The target was a bacterial DUF1349 domain-containing protein.

Target sequence: MVMVNFTAGKWISEPKVSEVTSEFVSITTEPKTDFWQRSYYGFRNENAPALLIDSKDNFTFTAKVSFAYQQLFDQCGLIIYLDNENWFKASIEYENQSFSRLGSVVTNLGYSDWATTDIPLPKEIWYRLSRRGPDFLIESSFDGLVFNQMRIFHLHRLGETTIEMGKCNPPLPTQKVVSFGVYACSPSESSFTAKFTEMSLEPCKWLAH

Starting minibinder sequence: MSAEELERELFEAFREFLERHGLDVERLLAEFRELWRESGGKSIEALAEHIVETGSPNATVYFRFLDRFARR

In silico complex, binder last:
């Protein structure tokens, strides 16, 4: 397991308050910030902070995030960013004092697919994000030990998946660069601090099935 | 549905949404009513276009609500 260091990372929408060390990333959100897919009426908002590292390799990125949400839509988690029409995010999104939504959004060519599951109100979660060429697996864990699949998805700008790519272990090499990392936002009138710890980057552990 | 019926349902739903989630009902509902009036007070499509043109800092909250309302 190789610790990943975000001090060399690059911001999208750098927040007023953050702390970045070799061991953790802390983001304090500002009100009215979002990474949001095109609404039913065509509206988009991409003014939320994200801290990104580039990679041309297959990988497995694991991180723990801790948070204390204050208001509707508060969220933090992992992100993959190619451009403003091609990206991915996974997070727990606050709904109310009874439950939150564990979910993810895949945006391909400006069109988004959102999947959620209602869960209680945890204050931390682990994510594990694996890349096999243009294909990805996102998993989550509430104890850092047992990970469950949330979604398998494709980012179309990275090219087509072939049968051979799907069968090979270890995954076939890739050369197309992606930006991946962490994000946090408060789409309503809110602010909270997200803290990302236990961040690791490893050779892809997602085996062919 | 008439524009008057739509307006009544829209604002009742938005008030309930704001209250249920502990958002600032007075301020947000007042802005939302003004945007509705400025857009002509007849359709959600016109309201949506007007919110975008205005550049309200609360636009994300309005559109997240409108998406939920459209699916009722």
């Amino acid at each position: 397991m190789v610790m990943v260091n975000f001090t060399a990372g690059k911001w999208i929408s750098e927040p007023k308050v953050s702390e970045v060390t070799s061991e953790f990333v802390s983001i304090t959100t500002e009100p009215k910030t979002d990474f949001w897919q095109r609404s039913y009426y065509g509206f988009r908002n991409e003014n939320a902070p994200a801290l990104l590292i580039d990679s041309k390799d297959n990988f497995t990125f694991t991180a723990k995030v801790s948070f204390a949400y204050q208001q509707l839509f508060d969220q933090c988690g992992l992100i993959i960013y190619l451009d403003n029409e091609n990206w991915f995010k996974a997070s727990i999104e606050y709904e109310n004092q009874s439950f939150s939504r564990l979910g993810s959004v895949v945006t391909n060519l400006g069109y988004s697919d959102w999947a959620t599951t209602d869960i209680p109100l945890p204050k931390e979660i682990w994510y594990r994000l694996s890349r096999r060429g243009p294909d990805f697996l996102i998993e989550s864990s509430f104890d850092g030990l047992v990970f469950n699949q949330m979604r398998i998805f494709h980012l179309h700008r990275l090219g087509e998946t072939t049968i051979e790519m799907g069968k090979c272990n270890p995954p076939l090499p890739t050369q197309k660069v992606v930006s991946f990392g962490v994000y946090a936002c408060s789409p309503s009138e809110s602010s909270f601090t997200a803290k990302f710890t236990e961040m690791s980057l490893e050779p892809c552990k997602w085996l062919a099935h | 549905m008439s524009a008057e019926e739509l307006e009544r349902e829209l604002f009742e739903a938005f008030r309930e949404f704001l209250e249920r989630h502990g958002l600032d009902v007075e301020r947000l509902l007042a802005e939302f009513r003004e945007l509705w009036r400025e857009s002509g007070g007849k359709s959600i499509e016109a309201l949506a276009e007007h919110i975008v043109e205005t550049g309200s800092p609360n636009a994300t909250v309005y559109f997240r609500f409108l998406d939920r309302f459209a699916r009722r």

All structures and effects on binding described here were computed, not measured.

The first variant changed E to R at binder position 49, and predicted affinity increased. Neither side chain at this site in helix 3 made a lasting contact with the target. Elsewhere, binder F17 lost its contact with target F73, and binder R64 with target W36, so the contacts did not explain the gain. The substitution was carried forward.

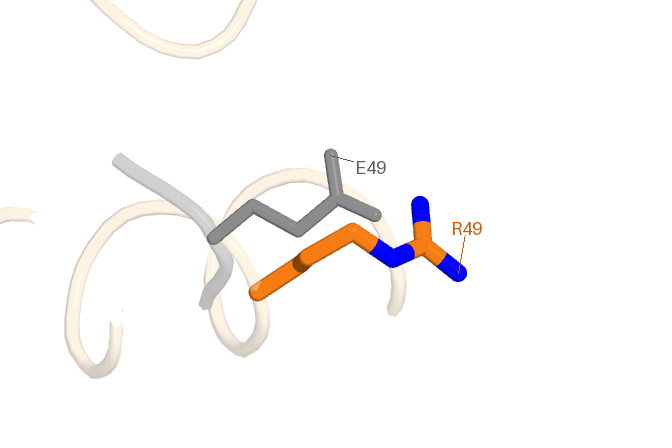
E to R at position 49, with the old side chain in gray and the new one in orange; target residues, blue in close-ups, were too distant to be drawn here. The close-ups each come from a single predicted structure, whose polar contacts are dashed; the discussion ignores those that don't recur across predictions.

Combining A to M at position 59, R to Q at position 64 and R to V at position 68 was predicted to diminish binding greatly. In the best design so far, binder A59 lay against target F43, while binder R64 and R68 formed salt bridges with target E93 and E95, respectively. The variant could not be placed reliably on the target. Removing the positive charges facing this acidic patch was a plausible cause, though the methionine may also have contributed.

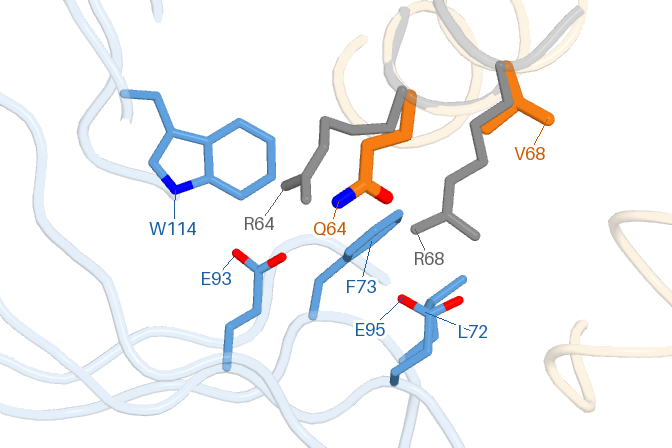
R to Q at position 64 and R to V at position 68, laid onto the earlier design's pose, with target L72, F73, E93 and E95.

On its own, V to A at position 52 was computed to be unfavorable. The valine had only grazed target F43, and the shorter alanine made no consistent contact in this variant. A little hydrophobic coverage may have been lost with the surrounding residues as they then stood, so valine stayed.

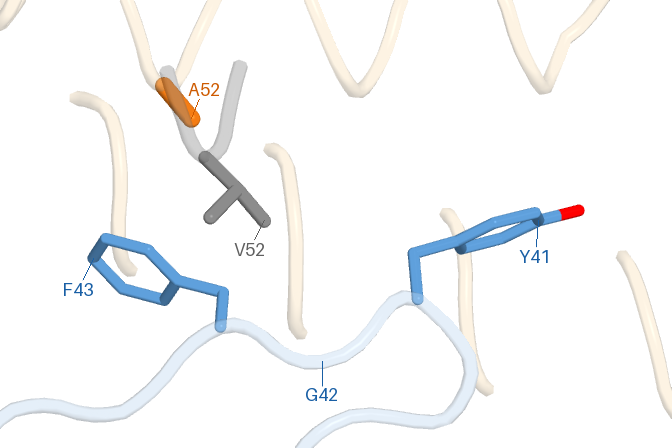
V to A at position 52, near target Y41, G42 and F43.

With H to Y at position 21, A to R at position 59 and F to L at position 63, predicted affinity decreased sharply. Binder Y21 kept the histidine's contacts with target L72 and E95 and reached N96, but the backbone hydrogen bond to target Q71 disappeared. Binder R59 hydrogen-bonded to target N45 instead of resting on F43, and binder L63 kept target F43 but lost Y41. Placing a long, charged residue beside an aromatic surface may have been costly, although the three effects could not be separated.

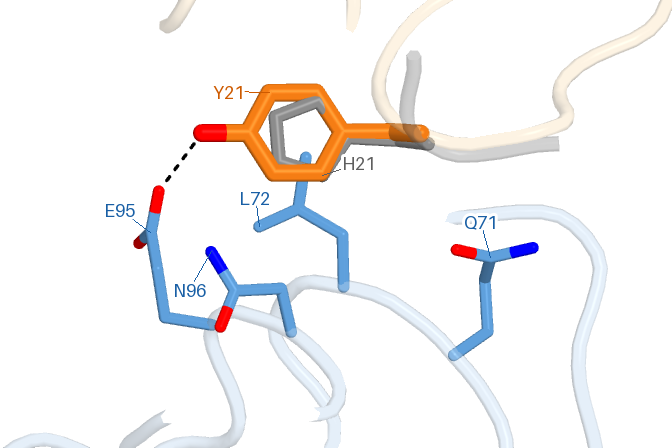
H to Y at position 21, with target Q71, L72, E95 and N96.

A variant carrying L to N at position 23, T to Y at position 60 and R to F at position 64 was predicted to be very harmful. Binder L23 had leaned on target Q71, binder T60 on target F43 and P187, and binder R64 on target F73. No dependable bound arrangement emerged. Phenylalanine could not replace the salt bridge to target E93, and tyrosine may have been too large for the threonine's space.

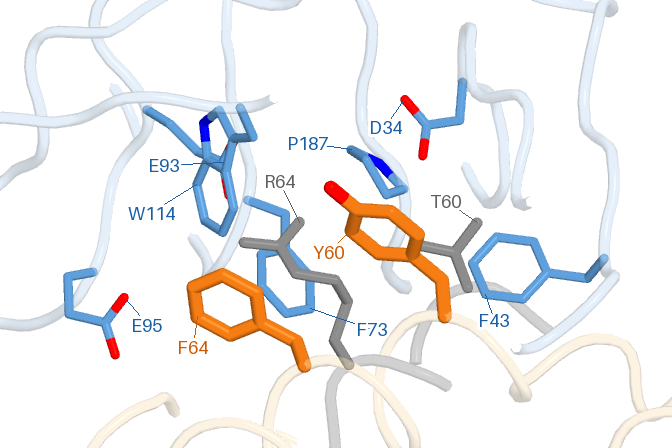
T to Y at position 60 and R to F at position 64, with target D34, F43, F73, E93 and P187.

The pair R to L at position 27 and F to D at position 63 was computed to be strongly unfavorable. Binder R27 had formed a salt bridge with target E189, despite lying near the positive K32, and binder F63 had sat against target Y41 and F43. The variant's binding geometry was uncertain. Burying a carboxylate among aromatic rings is generally expensive, which may have compounded the loss of the salt bridge.

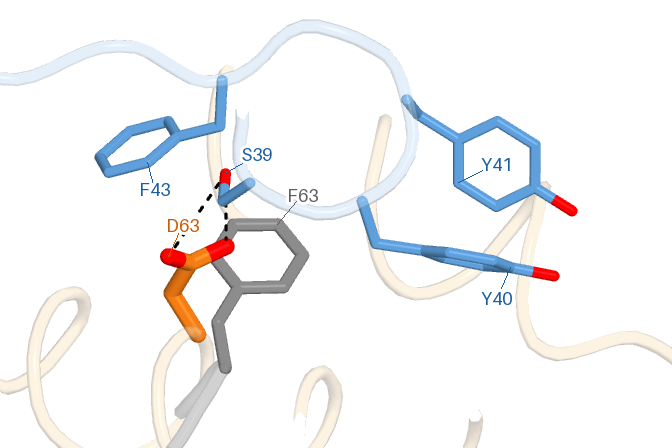
F to D at position 63, beside target S39, Y40, Y41 and F43.

Predicted affinity decreased substantially with F to Y at position 17 and T to S at position 60. Binder Y17 touched target L72, as the phenylalanine had. Binder S60 exchanged the threonine's packing against target F43 and P187 for hydrogen bonds to target D34 and N45. These contacts offered no clear reason for the drop, and neither substitution was tested alone.

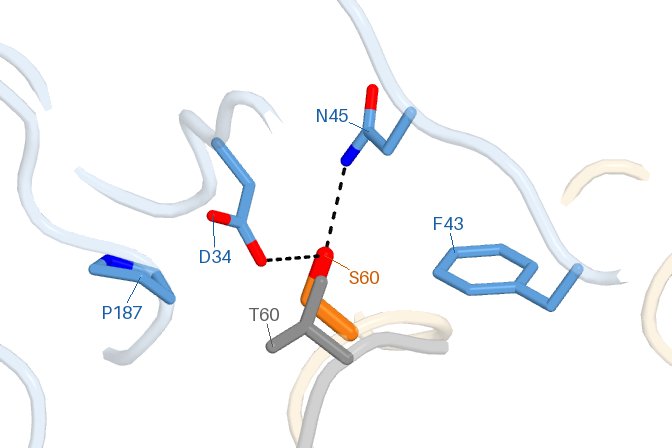
T to S at position 60, with target D34, F43, N45 and P187.

Together, F to G at position 17, E to F at position 45 and T to I at position 60 were predicted to diminish binding severely. Binder E45 had made no regular target contact, and the variant gave no trustworthy complex. Glycine removed the side chain that met target L72 and may have destabilized helix 1. Isoleucine, meanwhile, left position 60 without a hydroxyl near the polar target residues D34 and N45.

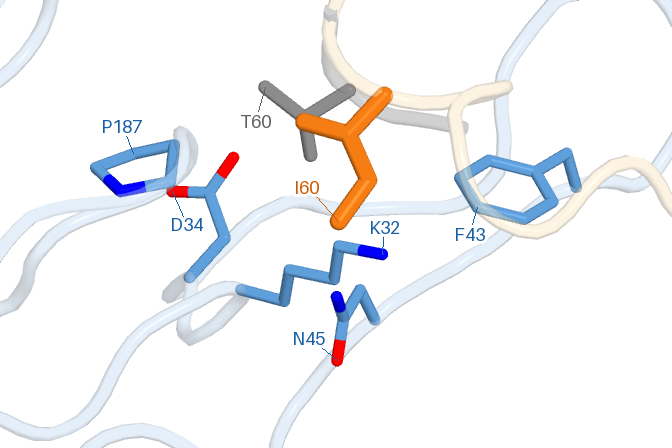
T to I at position 60, among target K32, D34, F43, N45 and P187.

Substituting P to R at position 57, V to T at position 61 and R to W at position 64 was computed to be highly unfavorable. Binder P57 had brushed target K32, and binder V61 had rested on target S188. The new contacts could not be assigned with confidence. An arginine near target K32 could have been repelled, and tryptophan had no charge to offer target E93.

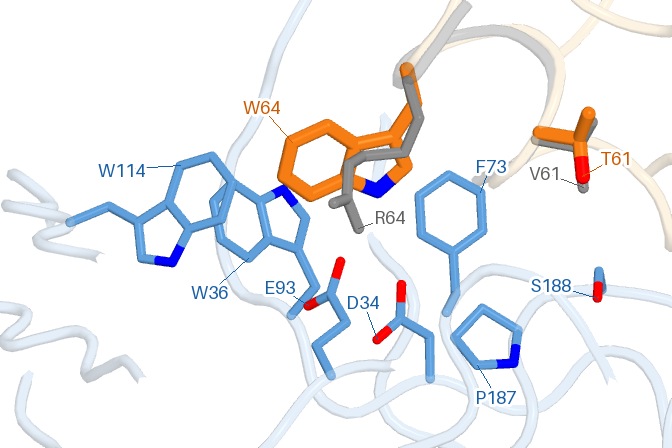
R to W at position 64 and V to T at position 61, with target D34, W36, F73, E93 and S188.

The next variant, G to H at position 22, A to W at position 59 and V to L at position 61, showed a large decrease in predicted affinity. Binder position 22 still only skimmed target Q71, and binder W59 remained against target F43. Binder L61 traded the valine's packing on target S188 for glancing contacts with F73, P187 and S188. Although binder F17 and R68 both gained contact with target F73, the bulkier residues may have kept helix 4 from seating well.

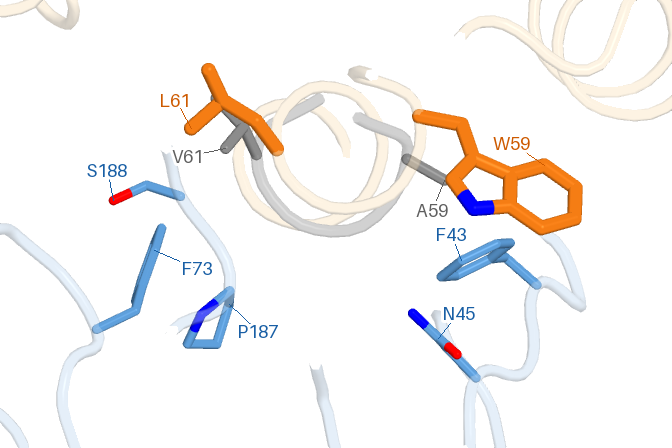
V to L at position 61 and A to W at position 59, with target F43, N45, F73, P187 and S188.

Changing T to S at position 54, G to D at position 55 and R to Y at position 64 was predicted to be very harmful. Binder T54 and G55 had no persistent target contacts, and the variant had no convincing placement. As in the other variants that replaced R64, losing the charge paired with target E93 was a likely factor, though replacing a loop glycine could also have strained the binder.

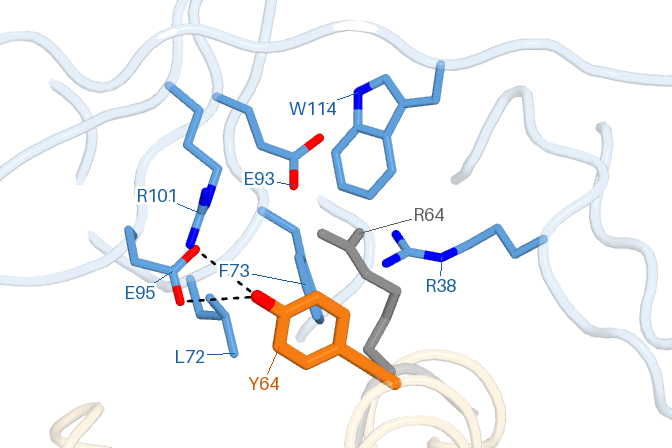
R to Y at position 64, with target R38, F73, E93, E95 and R101.

The single substitution L to S at position 23 was predicted to diminish binding greatly. This loop leucine had lain against target Q71, and with serine the binder no longer took up a well-defined position. The loss could be assigned to this one site, suggesting that a sizeable nonpolar side chain supported the contact, the shape of the loop, or both.

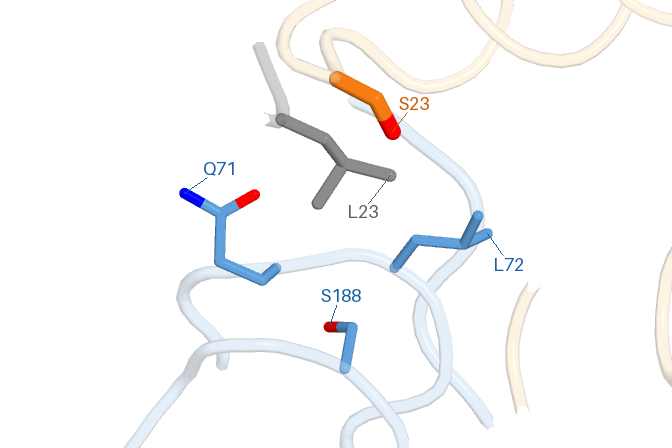
L to S at position 23, near target Q71, L72 and S188.

For F to R at position 17, V to I at position 52 and A to S at position 59, the computed effect was strongly unfavorable. Binder F17 had covered target L72, while binder A59 and, marginally, V52 had met target F43. No reliable complex was obtained. Charged or polar groups probably suited these hydrophobic partners poorly. The best design so far still differed from the start only at position 49.

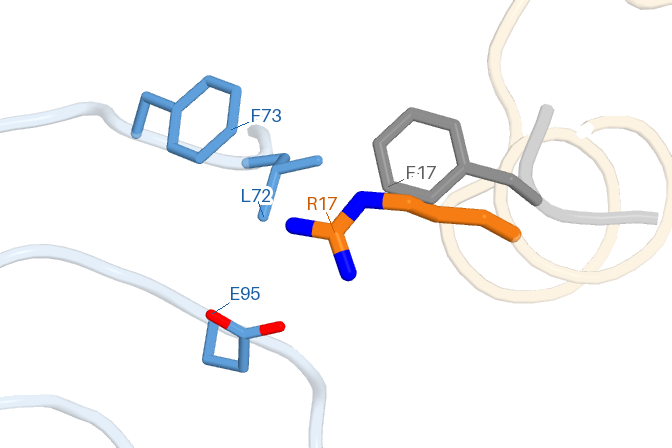
F to R at position 17, with target L72, F73 and E95.

Pairing N to D at position 58 with T to S at position 60 was predicted to boost binding. Binder D58 kept the asparagine's contact with target K32 and added a salt bridge to it, despite the nearby negative charge of target E189. Binder S60 again left target F43 and P187 to hydrogen-bond with D34 and N45, and binder F63, R64 and D67 all gained contact with target W36. Because the same serine had appeared in a much poorer variant, the new salt bridge or the retention of binder F17 may have made the difference. Both substitutions were carried forward.

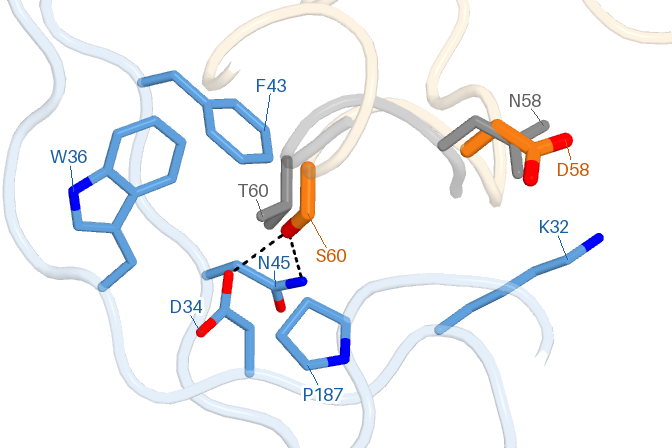
T to S at position 60 and N to D at position 58, with target K32, D34, W36, F43 and N45.

With E to A at position 12, V to A at position 52 and F to I at position 63, predicted affinity increased over the best design so far. Position 12 had no stable target contact before or after. Binder I63 kept target W36 and F43 and met R38 in place of Y41, while binder A52 now settled against target F43. Binder D67 left target W36 and formed a salt bridge with R38, and binder I44 and L66 lost contact with target Y41. Since alanine at position 52 had been unfavorable alone, its effect probably depended on its neighbors or was outweighed by the other changes. All three substitutions were kept.

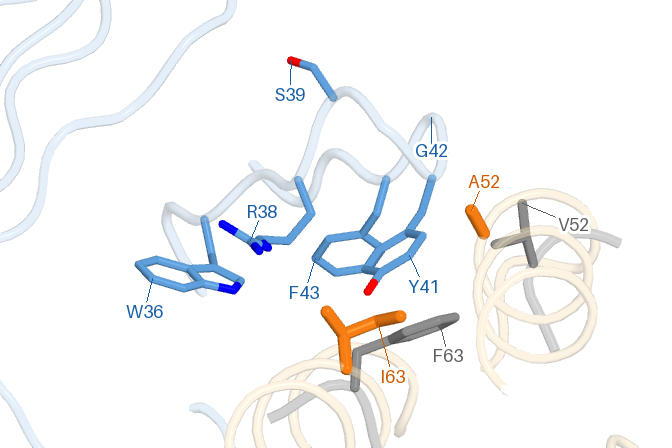
F to I at position 63 and V to A at position 52, with target W36, R38, Y41 and F43.

This variant was the best overall and was predicted to bind far better than the starting design. It carried A12, R49, A52, D58, S60 and I63, and in its modelled complex binder R49 had come to rest against target Y41.

Final sequence: MSAEELERELFAAFREFLERHGLDVERLLAEFRELWRESGGKSIEALARHIAETGSPDASVYIRFLDRFARR

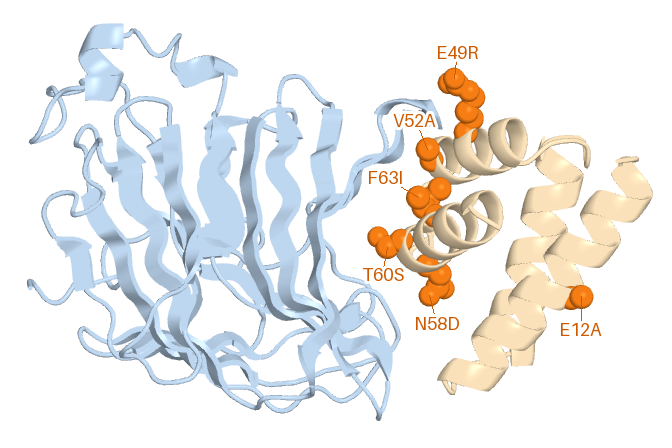
The whole final complex, with the target in pale blue, the binder in pale orange and the side chains that differ from the start as orange spheres.

Overall, the predictions favored an interface built around binder helix 4 and the preceding loop, with charges matched to the target: binder D58 to target K32, R64 to target D34 and E93, D67 to target R38, and R68 to target E95. Alongside D58, they favored a small hydroxyl-bearing residue at position 60 for target D34 and N45. The aromatic surface of target W36 and F43 was best served by compact nonpolar side chains, with binder A52, A59 and I63 in combination. Binder F17, H21 and L23 covered target Q71 and L72, and binder V61 met target S188.

The predictions argued most directly against shrinking binder L23 to a polar serine. Every variant that replaced R64 or F17 also fared far worse, as did those with bulkier residues at positions 59 to 61 or with aspartate or leucine at position 63, although each of these substitutions was tested only together with others.